Mutations in a minibinder designed against an Actinomycetota UPF0310 protein

The target was the UPF0310 protein SAMN04488554_3672 from Actinomycetota. None of the binders described here was made or assayed, and all structures and effects on binding are computed predictions.

Target sequence: MTYWVNTVCLDHARVGVREGIVQADHGKPDRLRRLARGDGIVLYSPRTSMRSGTPVQEFTALGHVTDEECYQVQLTATFHPWRRHVNWYRVDPAPVAGLRDRLSFVPEGRSWGMPFRRGLLTIPAADFATIARAMNSSPAMGWAARCRPNELEPRRSSGRRRTVRS

Starting binder sequence: DIEEYLEKNGGDPDALSKAFEEALEGASPELKEAVENEDLDFDEYLAVLERKAEFDESGKKYLAAAKEYYKQFGVDVDEELEEIRR

In silico complex, binder last:
């Protein structure tokens, strides 16, 4: 089971949750094809709208992928995005500012936004679990159905861990 | 072993964080702005990083660190840049 973060504005996150779907890469299929049924997915929203709006900087949706293949829809005459189906849980949003020092995939300092530049990115299972707990989601909601408990623990690399900072 | 290689050469988040910060200390305003501009999509962002790497050492260092960062997650920045040129 693989865990993913996808960066979308809040307006698009709300559409995705309402319709039970995820899109990436302006509707292209290639990265969506890497999602497997059962994979965990979390949405990060930097702002309310694409290119405008007000800052959000929160994890805004949490769920798991429910299909095996991409499918394409026609939203307009000129926009035919590819999608995957997702079961989105009822959860609370969680600010990134309170979490980023506890997430091993997030760099410290001014480049902390690096992982959120690429729309769809793999993340460690332990980081996904940290985000999910901050969103008031338990493993029983389905995102950990195939994980062993130790897979949700922070891993040691060379015996060191990032320290929590305020 | 591939996992051992990545742990030794690019899997240390503290080393990458330091590399990013060091590169940004001497960076042009344009590079700093690109790093902070949440509205650039990934292809636009990478194109800026590549252009800045062609003009100064801070840009070269930042792009190199970014390549190592994304490699941890299975993203090949050189391949992404090649696809943009198509």
């Amino acid at each position: 089971m693989t865990y993913w973060v996808n960066t979308v504005c809040l307006d698009h996150a709300r559409v995705g949750v309402r319709e039970g779907i995820v899109q990436a890469d302006h509707g292209k299929p290639d990265r969506l094809r890497r999602l497997a049924r059962g994979d965990g997915i979390v949405l990060y929203s930097p702002r309310t709208s694409m290119r405008s709006g007000t800052p959000v900087q929160e994890f805004t949706a949490l769920g798991h992928v429910t299909d095996e293949e991409c499918y394409q829809v026609q939203l307009t005459a000129t926009f035919h995005p590819w999608r995957r189906h997702v079961n989105w849980y009822r959860v609370d949003p969680a600010p990134v500012a309170g979490l980023r020092d506890r997430l091993s995939f997030v760099p410290e300092g001014r480049s902390w936004g690096m992982p959120f530049r690429r729309g769809l990115l793999t993340i460690p299972a332990a980081d996904f679990a940290t985000i999910a707990r901050a969103m008031n989601s338990s493993p029983a909601m389905g995102w950990a159905a195939r994980c062993r408990p130790n897979e949700l623990e922070p891993r040691r690399s060379s015996g060191r861990r990032r320290t929590v900072r305020s | 072993d591939i996992e051992e290689y990545l742990e030794k050469n690019g899997g240390d988040p503290d080393a990458l964080s330091k590399a990013f910060e060091e590169a940004l200390e001497g960076a042009s305003p344009e590079l700093k702005e690109a790093v902070e501009n949440e509205d650039l999509d990934f292809d636009e962002y990478l194109a800026v990083l590549e252009r800045k790497a062609e003009f100064d050492e801070s840009g070269k260092k930042y792009l190199a660190a970014a390549k190592e960062y994304y490699k941890q997650f299975g993203v090949d920045v050189d391949e992404e840049l090649e696809e943009i040129r198509r």

In this binder, Tyr70Phe was predicted to reduce binding. Tyr70, in the binder's fifth helix, had rested against target Met114 and formed a hydrogen bond to its backbone. Phenylalanine kept the packing but lacked the hydroxyl needed for the bond, which probably accounted for the loss. The starting binder remained the best design so far.

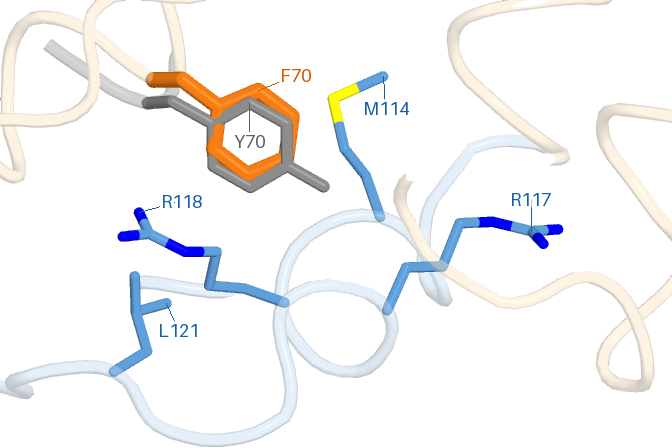
Tyr70Phe beside target Met114, Arg117, Arg118 and Leu121, with the old side chain in gray, the new one in orange and target residues in blue. The close-ups each come from a single predicted structure, whose polar contacts are dashed; the text follows the consensus of the predictions, so the two can differ.

Carrying Phe20Trp + Leu24Arg + Glu44Lys + Tyr62Asp, the modelled complex appeared far less stable than that of the starting binder. In the binder's second helix, Phe20 had lain against target Pro107, Ser111 and Met114, and Leu24 against target Arg110. Binder Glu44 had formed a salt bridge with target Arg51, and binder Tyr62 a hydrogen bond with target Ser111. The mutant could not be placed reliably on the target, so its contacts were unknown. Two new positive charges near arginines may have contributed, but no mutation could be singled out, and all four were discarded.

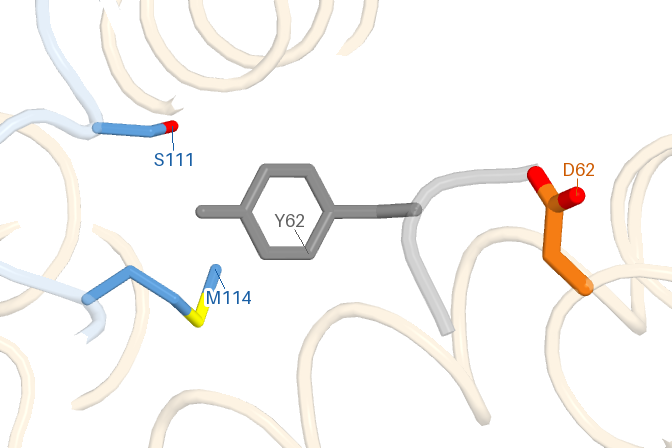
Tyr62Asp near target Ser111 and Met114, with the mutant superimposed on the earlier design's pose.

The interaction between the target and the Asp14Ser + Tyr69Asn + Val75Ala + Glu80Met mutant was predicted to suffer greatly. Binder Tyr69 had bonded to the backbone of target Phe105 and covered Pro107, Met114 and Pro115. Binder Val75 had touched target Arg118, and binder Glu80 had paired with target Arg31 and Arg118. Again no dependable binding arrangement emerged. Smaller side chains at 69 and 75 and the missing charge at 80 plausibly outweighed any relief from removing Asp14, which had sat near the like-charged target Glu108. The set was dropped.

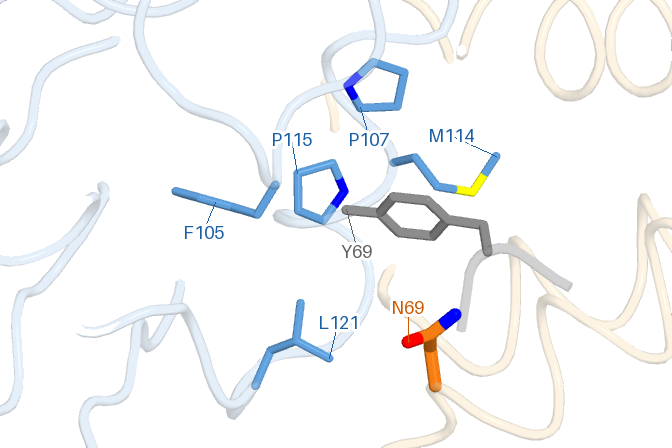
Tyr69Asn near target Phe105, Pro107, Met114 and Pro115, with the mutant overlaid on the earlier design's pose.

Following Glu36Gln + Leu40Gln + Tyr69Arg + Glu80Asp, the binder was predicted to bind more weakly. Binder positions 36 and 40 only grazed the target before and after. Arg69 bonded to the backbone of target Ser104 and Phe105 and still met Met114, but no longer covered the two prolines. The shorter Asp80 kept the salt bridge to target Arg118 and lost the one to Arg31. New contacts from binder Phe73 and Gly74 evidently did not compensate. The loss of a ring over the nonpolar patch was one possible cause, and the mutant was set aside.

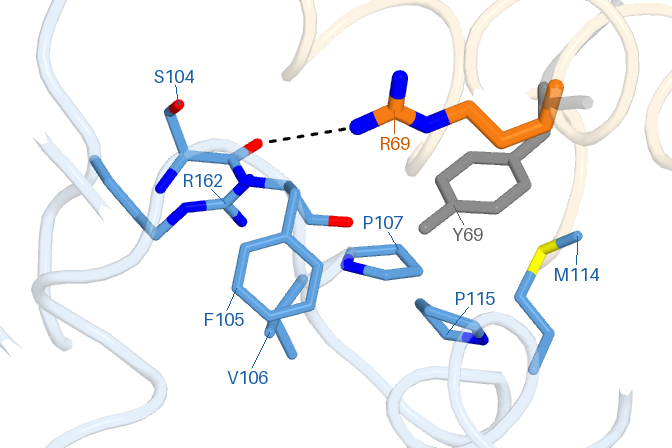
Tyr69Arg with target Ser104, Phe105, Pro107, Met114 and Pro115.

The binder was next altered by Glu36Pro, and its predicted grip on the target was greatly loosened. Both residues barely reached target Arg117, but the binder shifted on the target. Position 36 lies in the third helix, among binder Ala34, Val35 and Asn37, whose backbone had accepted hydrogen bonds from Arg117. Proline lacks an amide hydrogen and restricts the backbone, so it may have distorted this segment. Glu36 was retained.

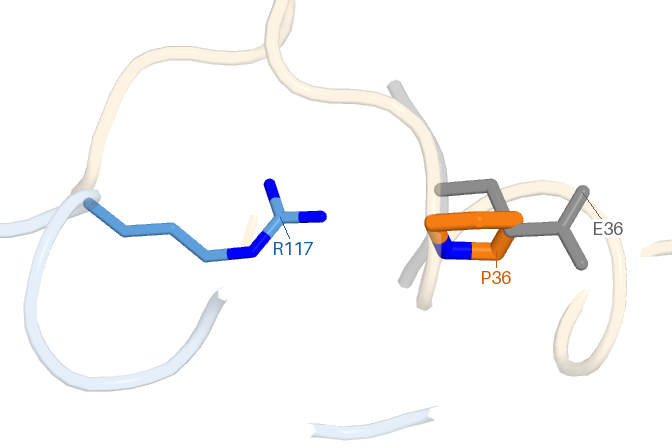
Glu36Pro and target Arg117.

Predicted affinity for the target after Ala34Asp was reduced. The backbone hydrogen bond from binder position 34 to target Arg117 disappeared, and the aspartate made only marginal contact. Although an acid might seem a natural partner for arginine, no salt bridge formed. This segment appeared to depend on backbone placement more than on added charge, and Ala34 stayed.

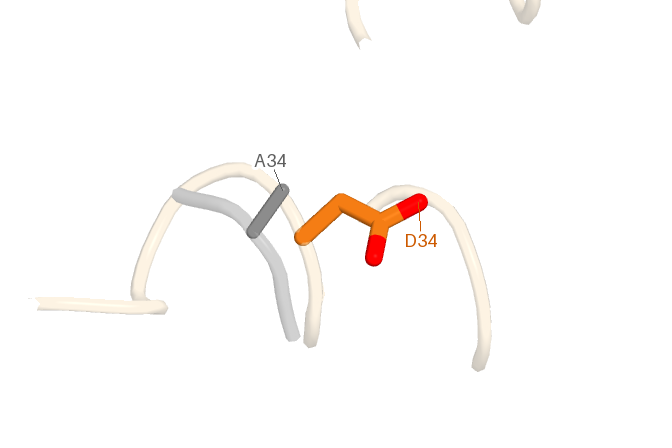
Ala34Asp, with no target residue close enough to be drawn.

In the starting binder, Leu24Phe was predicted to weaken binding. Both side chains leaned on target Arg110, so the larger ring found no new partner. Elsewhere, the salt bridge between binder Glu44 and target Arg51 was lost, but the local contacts did not explain the result. Leucine was kept.

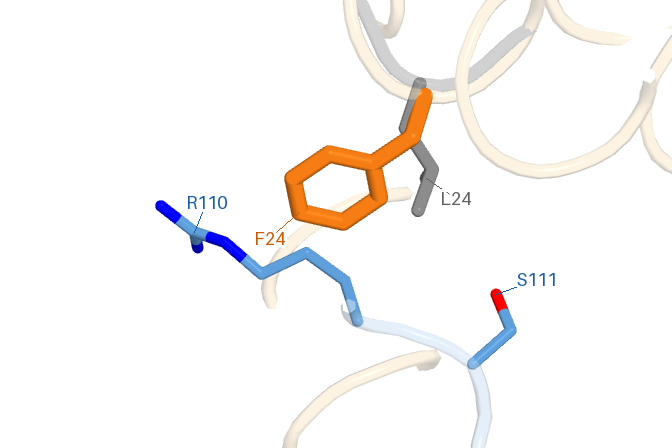
Leu24Phe beside target Arg110 and Ser111.

With Ser17Gln, the computed complex appeared less stable than that of the best design so far. Ser17, in the binder's second helix, had sat against target Glu108 and bonded to its backbone, whereas glutamine made no persistent contact. Binder Phe20 also lost Pro107 and Ser111, and binder Asp14 was no longer close to Glu108. The longer side chain seemed to suit this close approach between helix and target loop poorly, and it was not adopted.

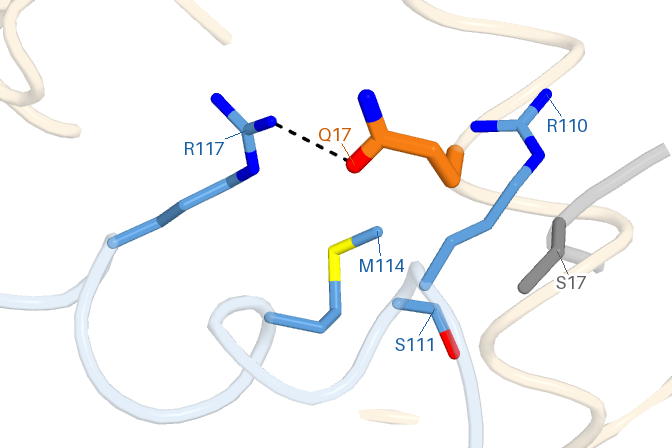
Ser17Gln with target Arg110, Ser111, Met114 and Arg117, the earlier binder being superimposed on the new pose.

The interaction between the target and the Asp14Lys mutant was predicted to benefit. Asp14, also in the second helix, had placed a negative charge near target Glu108. Lysine instead lay along Glu108 and formed hydrogen bonds to the backbone of target Arg100, Leu103 and Val106. Its long chain and terminal amine are well suited to reaching a cluster of carbonyl oxygens, so the gain probably came from both new bonds and relieved repulsion. It occurred even though the Glu44 salt bridge to target Arg51 was lost. This mutant became the best design so far, and Lys14 was carried forward.

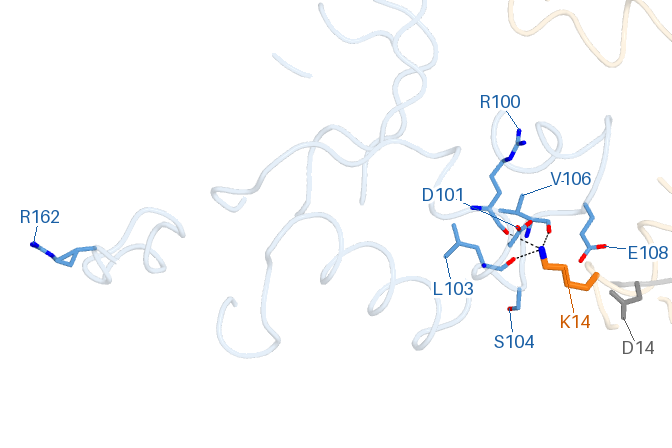
Asp14Lys among target Arg100, Leu103, Val106 and Glu108.

After Lys14Val + Ser17Tyr + Ala34Glu + Tyr69Ile, the binder was expected to bind far more weakly than the Asp14Lys design. No trustworthy model of the complex was obtained. Valine could not supply the lysine's hydrogen bonds, tyrosine added bulk beside target Glu108, glutamate altered the segment holding target Arg117, and isoleucine removed the ring over the target's prolines. Any of these could have mattered, and none was kept.

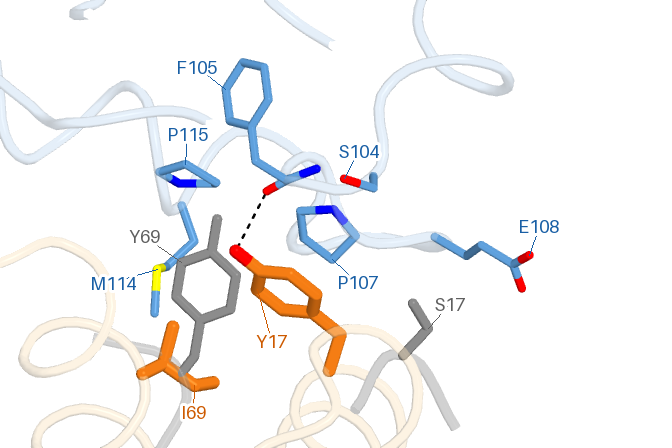
Ser17Tyr and Tyr69Ile with target Phe105, Pro107, Glu108, Met114 and Pro115.

The Asp14Lys design was then altered by Ser17Glu, which loosened its modelled hold on the target. Glutamate preserved the bond to the backbone of target Glu108 and added packing on Pro107, while binder Glu80 gained a salt bridge to target Arg31. However, the mutation brought a negative charge next to Glu108, and repulsion may have outweighed these gains. Together with Ser17Gln, this suggested a preference for a small, neutral residue, and Ser17 remained.

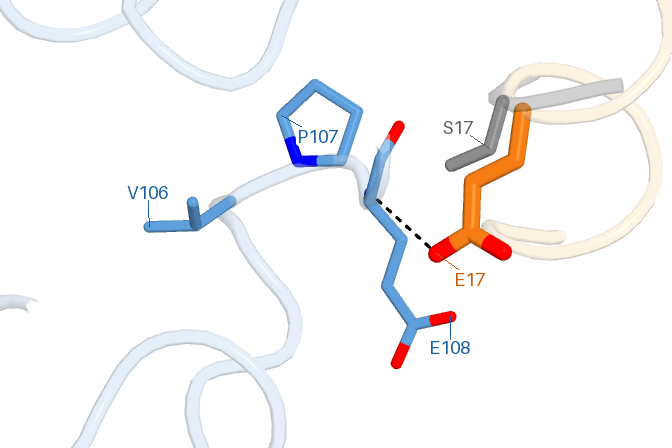
Ser17Glu beside target Val106, Pro107 and Glu108.

Computed affinity after Ala19Leu + Asp39Gly + Tyr45Phe + Tyr69Phe was improved. Binder position 19 had no lasting target contact in either form. In a binder loop, Gly39 gave up the aspartate's salt bridge with target Arg47 and only brushed Arg47 and Met50. Phe45, in the fourth helix, kept the contact with target Arg117 and added Met114. Phe69 lost the bond to the Phe105 backbone but still covered target Pro107, Met114 and Pro115. Better nonpolar packing around Met114 was a plausible explanation, although the four effects could not be separated. All four mutations joined Lys14 in the best design so far.

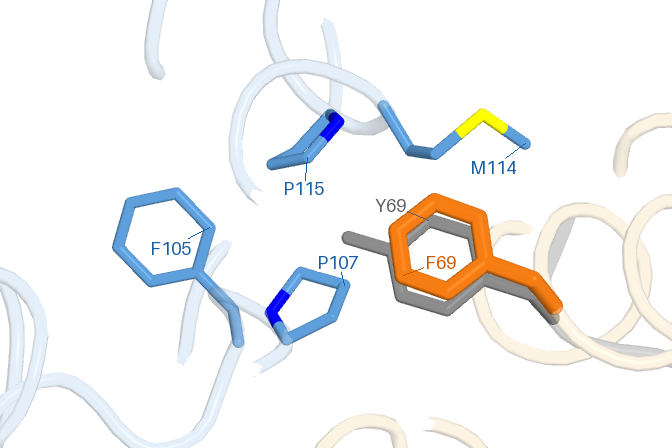
Tyr69Phe with target Phe105, Pro107, Met114 and Pro115.

In this new background, Pro13Gln + Phe20Tyr + Glu25Thr + Glu38Ser was predicted to reduce binding sharply. Gln13 lost the proline's packing on target Phe105, and neighbouring binder Lys14 lost all its hydrogen bonds to the target backbone. Thr25 gave up a salt bridge to target Arg110. Binder Glu38 had reached from a loop to bond with target Tyr44 and Gln57 and lie against Pro46 and Trp112, and the short serine did none of this. Tyr20 kept the phenylalanine's contacts, and binder Tyr62 gained one with Met114. The combined losses probably explained the decline, and the mutant was not pursued.

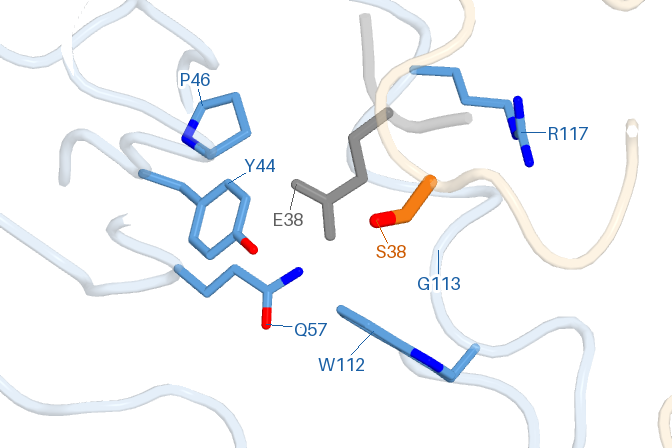
Glu38Ser near target Tyr44, Pro46, Gln57 and Trp112.

Bearing Glu21Tyr + Glu38Gln + Tyr62Glu + Glu80Arg, the predicted complex appeared far less stable than that of the best design so far. Binder Glu21 had formed both a salt bridge and a backbone hydrogen bond with target Arg110. The other mutations neutralized Glu38, replaced the tyrosine bonded to target Ser111, and put a positive charge near target Arg118. The mutant's position on the target was too uncertain to reveal which mattered, and the set was discarded.

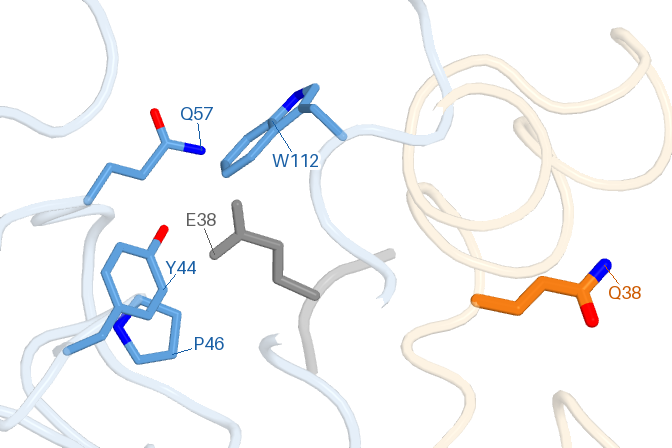
Glu38Gln near target Tyr44, Pro46, Gln57 and Trp112, with the mutant placed on the earlier design's pose.

The modelled interaction between the target and the Phe20Val + Glu25Asp + Phe42Trp + Phe45Gln mutant suffered severely. Asp25 still paired with target Arg110, and Trp42 still lay against target Arg117 and Arg118. Val20, however, lost target Pro107 and Met114, and Gln45 also lost Met114. Binder Glu38 left target Trp112, and binder Tyr62 exchanged its bond to Ser111 for packing on Met114. Extra contacts between binder Glu21 and Arg110 did not offset these changes. Removing two rings from around Met114 was a likely cause, and the mutant was not retained.

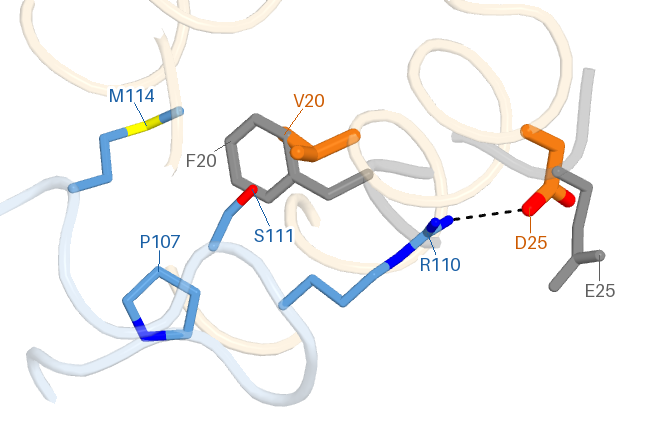
Phe20Val and Glu25Asp with target Pro107, Arg110, Ser111 and Met114.

The best design overall carried Asp14Lys + Ala19Leu + Asp39Gly + Tyr45Phe + Tyr69Phe. It was predicted to bind far better than the starting binder, with a confidently modelled interface.

Final binder sequence: DIEEYLEKNGGDPKALSKLFEEALEGASPELKEAVENEGLDFDEFLAVLERKAEFDESGKKYLAAAKEFYKQFGVDVDEELEEIRR

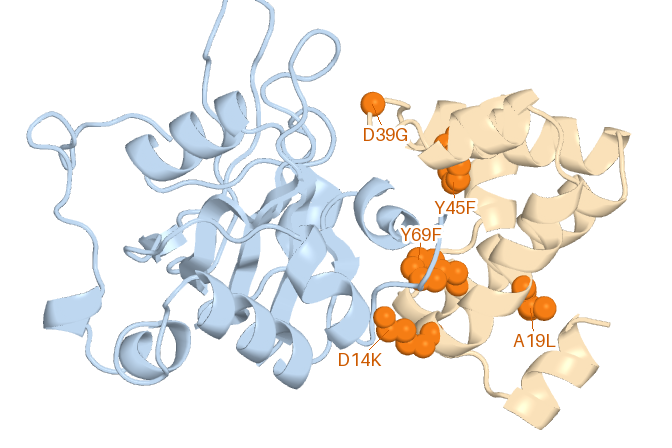
The final complex, with the target in pale blue, the binder in pale orange and side chains that differ from the start as orange spheres.

The predictions favored aromatic cover for the target patch formed by Pro107, Met114 and Pro115, supplied by binder Phe20, Phe45, Phe69 and Tyr70. The hydroxyl was useful at 70 but appeared dispensable at 45 and 69. Binder Pro13 and Phe73 extended the nonpolar contact to target Phe105, while Phe42 and Val75 met Arg118. Near target Glu108, the predictions favored lysine at binder position 14, reaching the backbone carbonyls, and a small, neutral serine at 17. The best design also kept acids at 21 and 25 and leucine at 24 against target Arg110, Glu38 bonded to target Tyr44 and Gln57, and Tyr62 bonded to target Ser111, although of these only Leu24 was varied alone. Target Arg117 appeared best held by an undisturbed binder backbone from 34 to 37. The predictions disfavored acids beside Glu108, a longer side chain at 17, aspartate at 34, proline at 36, and combinations that stripped rings from around Met114.